Q: What are the two sequences?

A: The target is a DUF1330 domain-containing protein from Pseudomonadota: MVSAARIDAVPVCCIFDKGATSVNGPEVLVVVEVLEVRDQAAFDAYRAEARQQSSARGGMTLARESATFEGDAFGDLMVQRWPSEAIFRSWQESDEYRPLLERRRKAADLRLAVLPLS

The starting minibinder is: NEEEEEPPTEEEARQLRRMKREFRELRRQVIRLLRRYGEKDSRLGQILIWIIKFAERQIRRIERALAQ

Co-folded model of the target and the binder:
Amino acid sequence: MVSAARIDAVPVCCIFDKGATSVNGPEVLVVVEVLEVRDQAAFDAYRAEARQQSSARGGMTLARESATFEGDAFGDLMVQRWPSEAIFRSWQESDEYRPLLERRRKAADLRLAVLPLS
Amino acid sequence: NEEEEEPPTEEEARQLRRMKREFRELRRQVIRLLRRYGEKDSRLGQILIWIIKFAERQIRRIERALAQ
């Protein structure tokens, strides 16, 4: 049983650290809807690795799955902030991400929306 | 008390206040997106409303923790 944990485990504080001028457009919100998870352990491993890769490129998870946080809040959605759509797309198309994408597709079905913040 | 949490330290309280400001800003930005896009696409509007409600829940949790 998860006790009421503090939310000071802190992906959120980085979302407002706007050190970089956006290349090729405004910051974007990337909304990921989880449609089905076939292999939870593999999906969790994917998320951890994807978070490392996205963070290196300026991506920031604003809302994430957490047993101590919100089961219902993260059952269906994950929200990220990126410096620009171009940076997000470059990661999605990168050689670094490609093996993770293959693992994600085996583990779960997702849907993404990319929304400009300005 | 309904929740059995220890009071935050001073450093934790400063971090919680920073997080609260960040969720308020996120909420403002997403409300702007909802006004811009929400009537044009009901699915997108539902997602944006969910994000607004998520931010509001985080703000309330932070406020409760700070009130300890």
């Amino acid at each position: 049983m998860v006790s009421a944990a503090r939310i000071d485990a802190v992906p959120v504080c980085c979302i407002f650290d706007k050190g970089a001028t956006s290349v090729n457009g405004p910051e974007v919100l990337v909304v990921v809807e989880v449609l089905e998870v076939r292999d939870q352990a593999a999906f969790d491993a994917y998320r951890a690795e994807a978070r490392q890769q996205s963070s290196a490129r300026g991506g920031m998870t604003l809302a994430r799955e957490s047993a101590t946080f919100e089961g219902d809040a993260f059952g269906d959605l994950m929200v990220q902030r990126w410096p620009s759509e171009a940076i997000f797309r470059s990661w999605q198309e990168s050689d670094e991400y490609r093996p993770l994408l293959e693992r994600r597709r085996k583990a779960a079905d997702l849907r993404l929306a990319v929304l400009p913040l300005s | 008390n309904e929740e059995e949490e220890e009071p935050p330290t001073e450093e934790e309280a400063r971090q919680l206040r920073r997080m609260k400001r960040e969720f308020r800003e996120l909420r403002r930005q997403v409300i702007r997106l909802l006004r811009r896009y929400g009537e044009k696409d009901s699915r997108l509007g539902q997602i944006l409303i969910w994000i607004i409600k998520f931010a509001e829940r985080q703000i309330r949790r932070i406020e409760r923790a700070l009130a300890q």

Q: Where does it sit?

A: Its two helices lie mainly against the target's strands. In helix 1, L26 and L33 meet target L62 and L117. In helix 2, L44, I47, W50, I51 and F54 cover target L115, V31, L77, V79 and A63. All structures and binding effects here are predictions from modelled interfaces, not measurements.

Q: In the first trial, what is the net effect of E22->L + R43->Q + I51->W?

A: A large predicted loss, with no reliable pose. Binder E22 lay against target C13, R43 formed a salt bridge with target E33, and I51 rested on target V79. Glutamine gives up that charge pairing, though any of the replacements could be responsible.

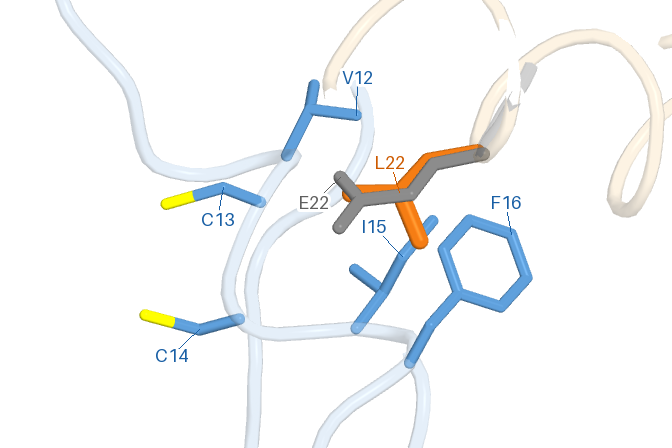
E22->L overlaid on the earlier pose near target C13 and F16, with the old side chain gray, the new orange and target residues blue. These views use one predicted model apiece and draw its polar contacts as dashes; a bond that most other predictions lack is treated as absent in the text.

Q: If we make E6->L + F23->R + Q58->E, do we lose affinity?

A: No, predicted affinity holds, but the start remains the best design so far. The pose moves and the binder's loop loses E6's backbone hydrogen bond to target R6. Position 23 still only grazes target L62, and 58 stays free.

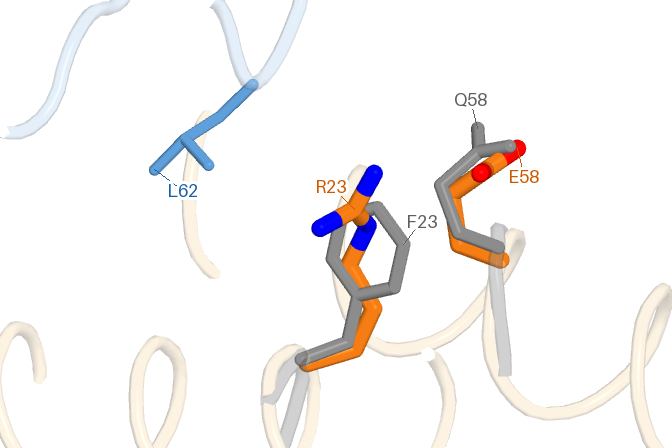
F23->R + Q58->E, with the old binder overlaid on the new pose, and target L62.

Q: Is L26->I + R43->Y a downgrade?

A: Yes, a predicted downgrade, and the pose is uncertain. Isoleucine reshapes the side chain that met target L62, while tyrosine cannot form a salt bridge with target E33.

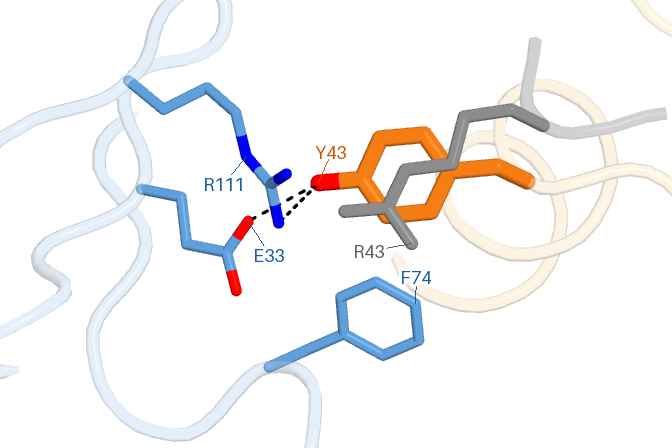
R43->Y with target E33, F74 and R111.

Q: True or false: E12->L + E22->K + R32->F weakens binding.

A: True, as modelled. Binder E12 and R32 only brushed target R6 and L117, while the charge reversal falls beside target C13. Without a dependable pose, the cause stays open.

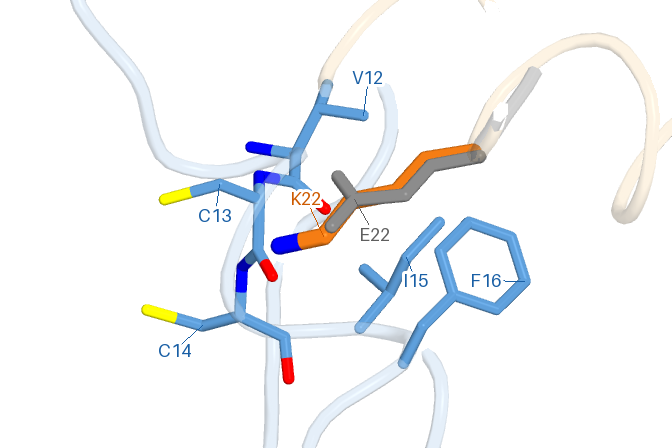
E22->K overlaid on the earlier pose near target C13 and F16.

Q: What is the net effect of E5->Q + R43->G + A65->P?

A: A predicted loss, with no settled placement. Binder positions 5 and 65 had no steady contacts. Glycine removes the salt bridge to target E33, and both it and proline may destabilize helix 2.

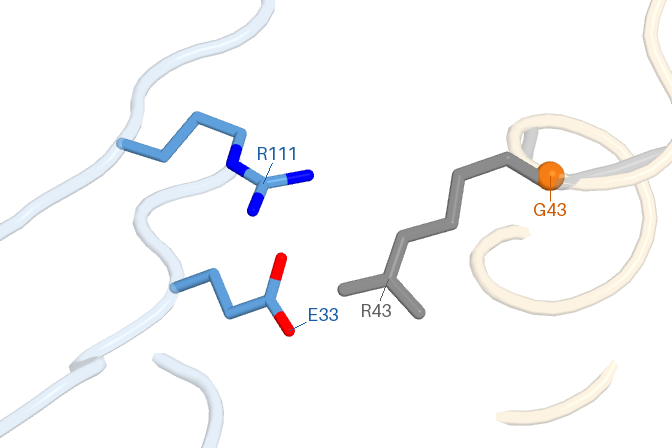
R43->G overlaid on the earlier pose with target E33 and R111.

Q: Does F23->Y + W50->F cost affinity?

A: No, computed affinity is kept, though neither is adopted. In a shifted pose, binder F50 keeps tryptophan's contact with target L77 and adds target E65 and A67, while Y23 still skims target L62. A smaller ring seems tolerable at 50.

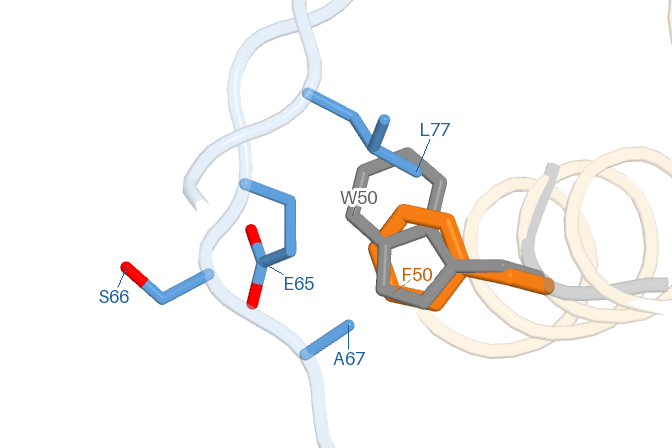
W50->F, with the old binder overlaid on the new pose, and target E65, A67 and L77.

Q: Should Q15->E + L16->A + L26->V count as a downgrade?

A: Yes, by prediction, and the docking is unclear. Binder Q15 and L16 hardly reached target V10 and R6. Shortening L26 may loosen its fit against target L62, but that effect isn't isolated.

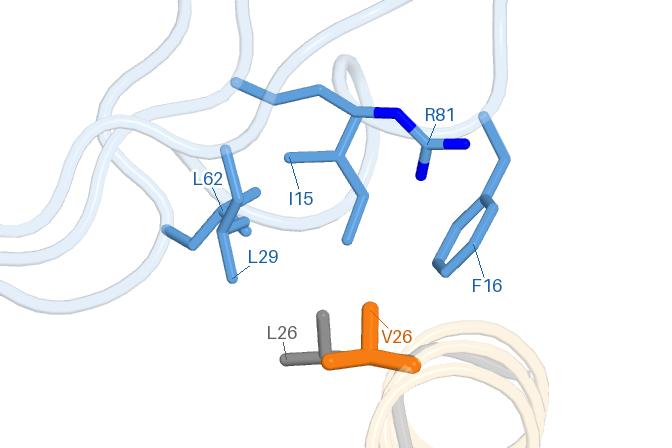
L26->V overlaid on the earlier pose near target L29 and L62.

Q: True or false: R14->A + R32->A + R61->K makes a weaker binder.

A: False; predicted binding barely shifts, although the pose moves. Binder positions 14 and 61 stay clear of the target, and 32 loses only a glancing touch on target L117. None is kept.

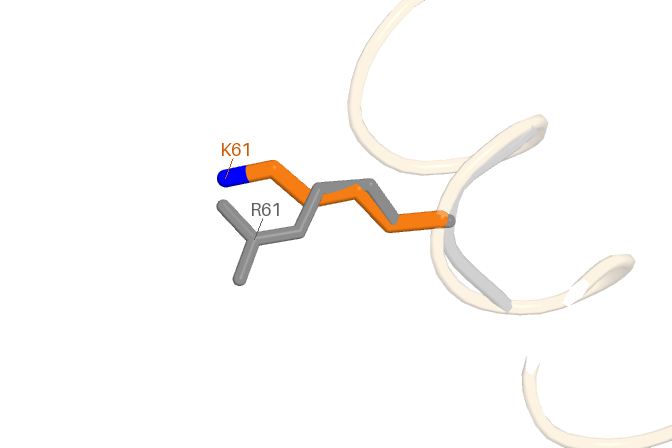
R61->K, with the old binder overlaid on the new pose and no target residue close enough to draw.

Q: What does P8->E + Q29->R do overall?

A: It gives a predicted loss and no trustworthy pose. The binder's loop residue P8 and helix residue Q29 only grazed target R6 and L117, so the contacts don't explain it.

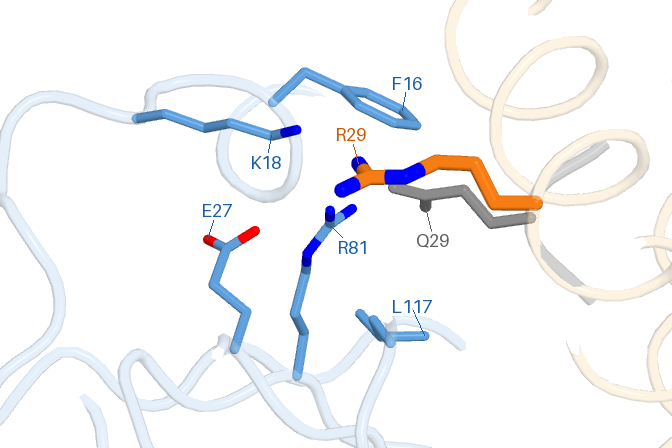
Q29->R overlaid on the earlier pose near target K18, R81 and L117.

Q: If we make F23->Y + Q46->K, do we lose affinity?

A: No, we gain it in the prediction, making this the best design so far. Binder Q46 had no steady partner. In the shifted pose, lysine forms a salt bridge with target D72 and lays its long chain against target F69 and F74; binder I49 also reaches F69. Y23 remains marginal, so K46 is the likelier contributor.

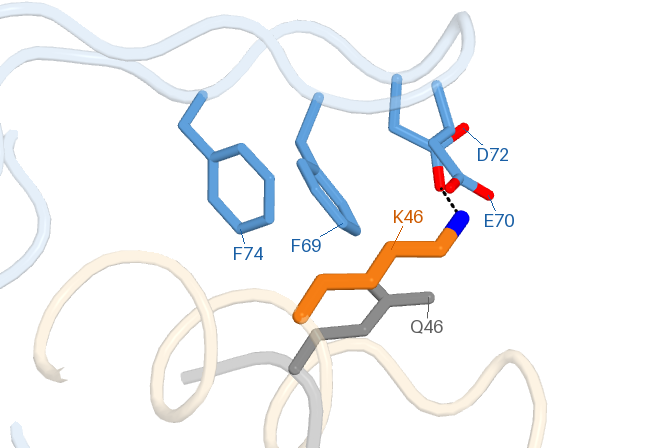
Q46->K with target F69, D72 and F74.

Q: With Y23 and K46 carried forward, is L33->N + I51->Y a downgrade?

A: Yes, a modelled downgrade with an unreliable pose. Binder L33, now against target L115, turns polar, while a larger ring replaces I51 over target V79. Either could matter.

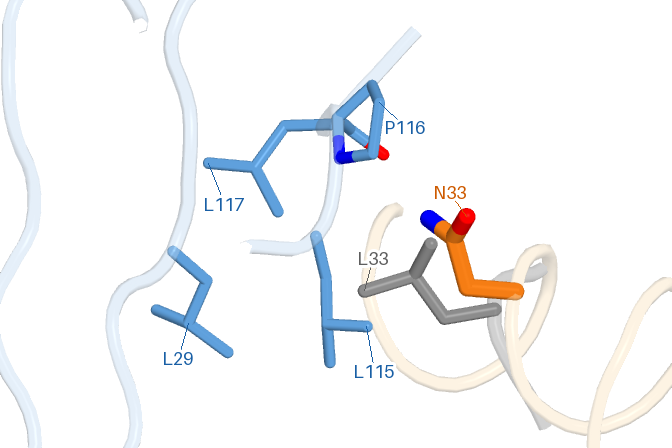
L33->N overlaid on the earlier pose with target L115, P116 and L117.

Q: True or false: E5->L + L33->N weakens binding.

A: True, in the prediction, again without a firm pose. Binder E5 had no steady contact, so suspicion falls on asparagine, a poor match for the greasy target L115.

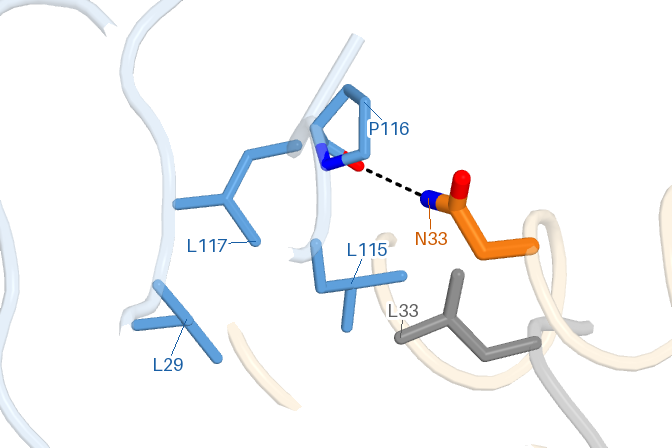
L33->N with target L115, P116 and L117.

Q: What is the net effect of I51->Y + F54->W?

A: A computed loss, with the placement in doubt. Binder I51 met target V79, and F54 covered target L62, A63 and E65. Enlarging both, a helical turn apart, may be hard to accommodate in this version of the binder.

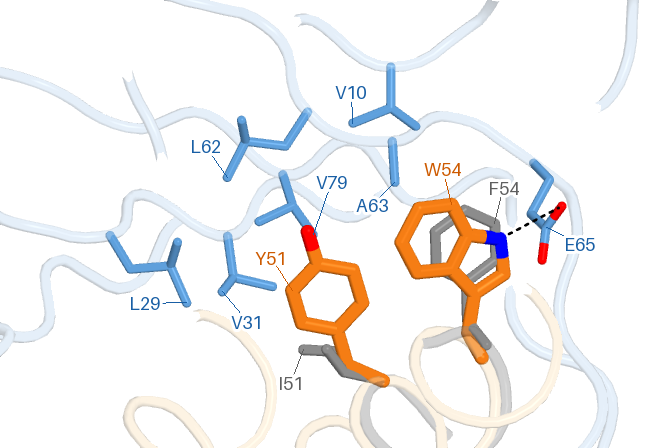
I51->Y + F54->W with target L62, A63, E65 and V79.

Q: Do we lose affinity with E5->L + L33->N + I51->Y?

A: Yes, predicted affinity falls. Binder N33 stays on target L115 and hydrogen-bonds to the backbone of target P116, Y51 adds target A63 to V79, and L5 grazes target V2. But as the pose shifts, binder W50 leaves target A63 and F54 leaves target L62, perhaps offsetting those additions.

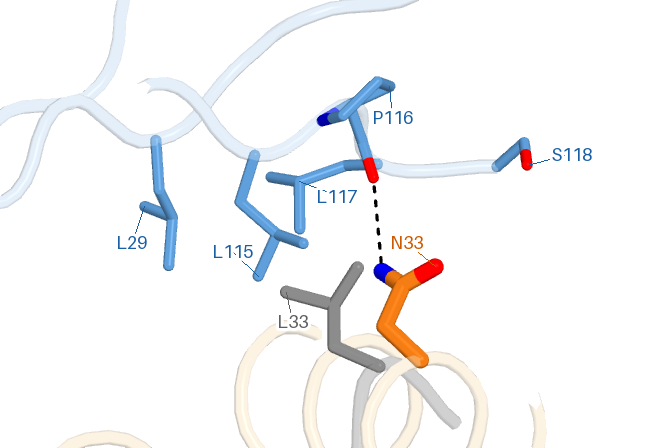
L33->N with target L115, P116 and S118.

Q: Is E5->L + I51->Y + A65->I a downgrade?

A: Yes, a predicted one. Binder Y51 spreads over target L62, A63 and V79, and I65 reaches target R6, while L5 stays free. In the altered pose, F54 again loses target L62, so the neighbouring rings may compete.

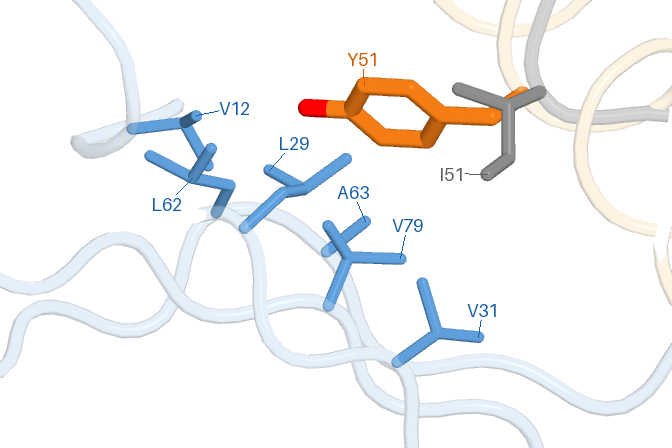
I51->Y with target L62, A63 and V79.

Q: True or false: Q15->M + I51->Y + F54->W makes a weaker binder.

A: True, it is expected to be weaker. Binder Y51 covers target L29, L62, A63 and V79, W54 hydrogen-bonds to target E65, and M15 stays free. The pose moves and binder I49 loses target F69, but the contacts don't clearly explain the drop.

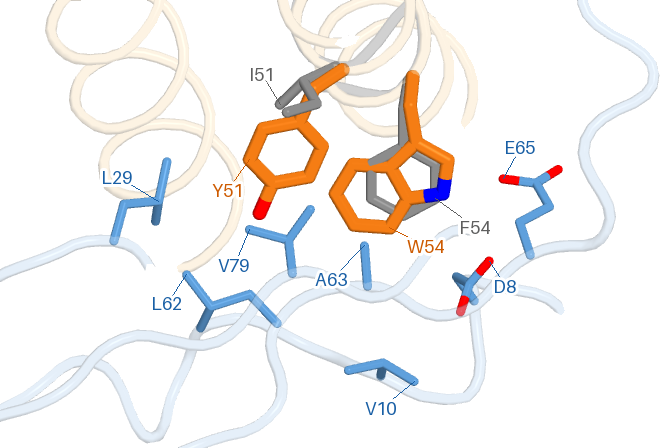
I51->Y + F54->W with target L29, L62, A63, E65 and V79.

Q: What is the net effect of E5->L + F54->W + A55->I?

A: A predicted gain, giving a new best design so far. Binder W54 keeps target L62 and A63 but drops E65, while L5 and I55 have no steady contacts. The benefit may come from repositioning: binder L26 moves from target L62 to L117, Q29 hydrogen-bonds to that residue's backbone, and Y37 reaches target L115. No single replacement can take the credit.

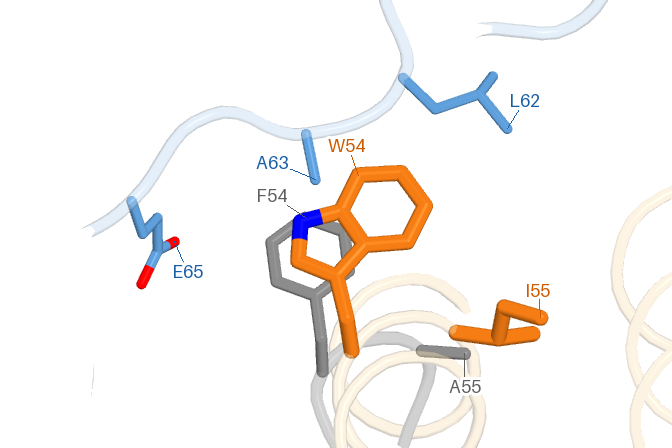
F54->W + A55->I with target L62, A63 and E65.

Q: Keeping those, do we lose affinity with L33->N + A65->I?

A: Yes, predicted affinity falls sharply. Binder position 33 trades its packing against target L115 for a hydrogen bond to the backbone of target P116, and Q29 loses its bond to target L117. I65 gains target R6. Every variant with N33 fares worse, suggesting that this spot prefers a nonpolar side chain.

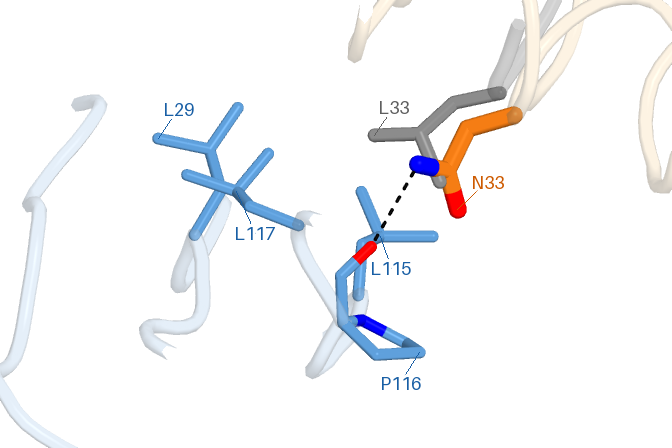
L33->N with target L115, P116 and L117.

Q: Is Q15->M + I51->Y a downgrade?

A: No, a predicted upgrade, and both are kept. Binder Y51 adds target A63 to V79, while position 15 loses a faint touch on target C13. The pose shifts, bringing binder L44, I47 and L48 against target A113, E33 and L115, respectively. Binder L26 and Q29 give up their packing and hydrogen bond at target L117, and W50 leaves target A63. The earlier, weaker variant with M15, Y51 and W54 lacked only L5 and I55, so one or both apparently matter, perhaps indirectly.

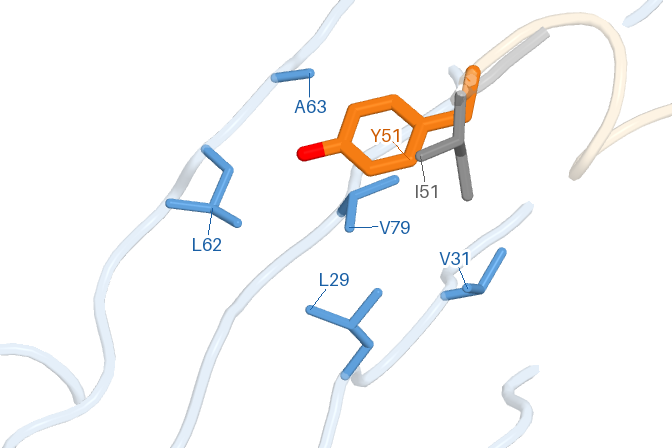
I51->Y with target A63 and V79.

Q: Which design is best overall?

A: This last one, carrying E5->L + Q15->M + F23->Y + Q46->K + I51->Y + F54->W + A55->I. It is predicted to bind far better than the start, with a confidently modelled interface.

Its sequence is: NEEELEPPTEEEARMLRRMKREYRELRRQVIRLLRRYGEKDSRLGKILIWYIKWIERQIRRIERALAQ

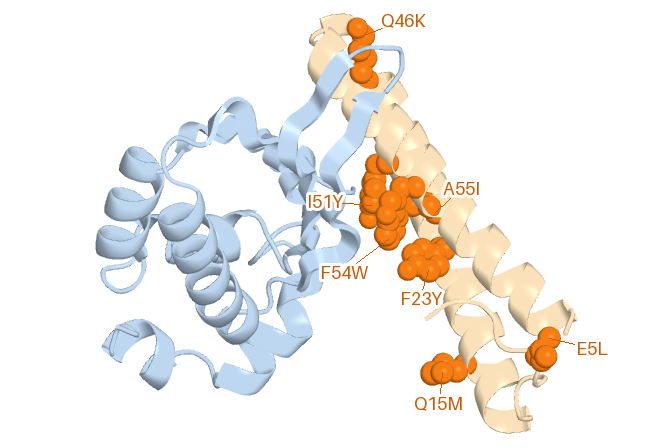
The final complex, with the target pale blue, the binder pale orange and side chains that differ from the start as orange spheres.

Q: What does this target want from a binder?

A: The predictions favor a hydrophobic face bordered by complementary charges. Binder L33, Y37, L44 and L48 gather around target L115, while I47 and W50 cover target L77. Aromatics at 51 and 54 suit the patch around target A63, though Y51 appears only in an improved design that also has L5, W54 and I55.

Around that face, the predictions favor positive binder residues at 43, 46 and 57, facing target E33, D72 and E65, and a negative one at 41, facing target R111. Binder R36 adds a hydrogen bond to the backbone of target S118.

They disfavor variants with asparagine at 33 or without R43, and the early variants altering E22 or L26, although each of those changes comes with others. They also discourage adding bulk just to make more contacts, since several variants that do so are predicted to bind more weakly.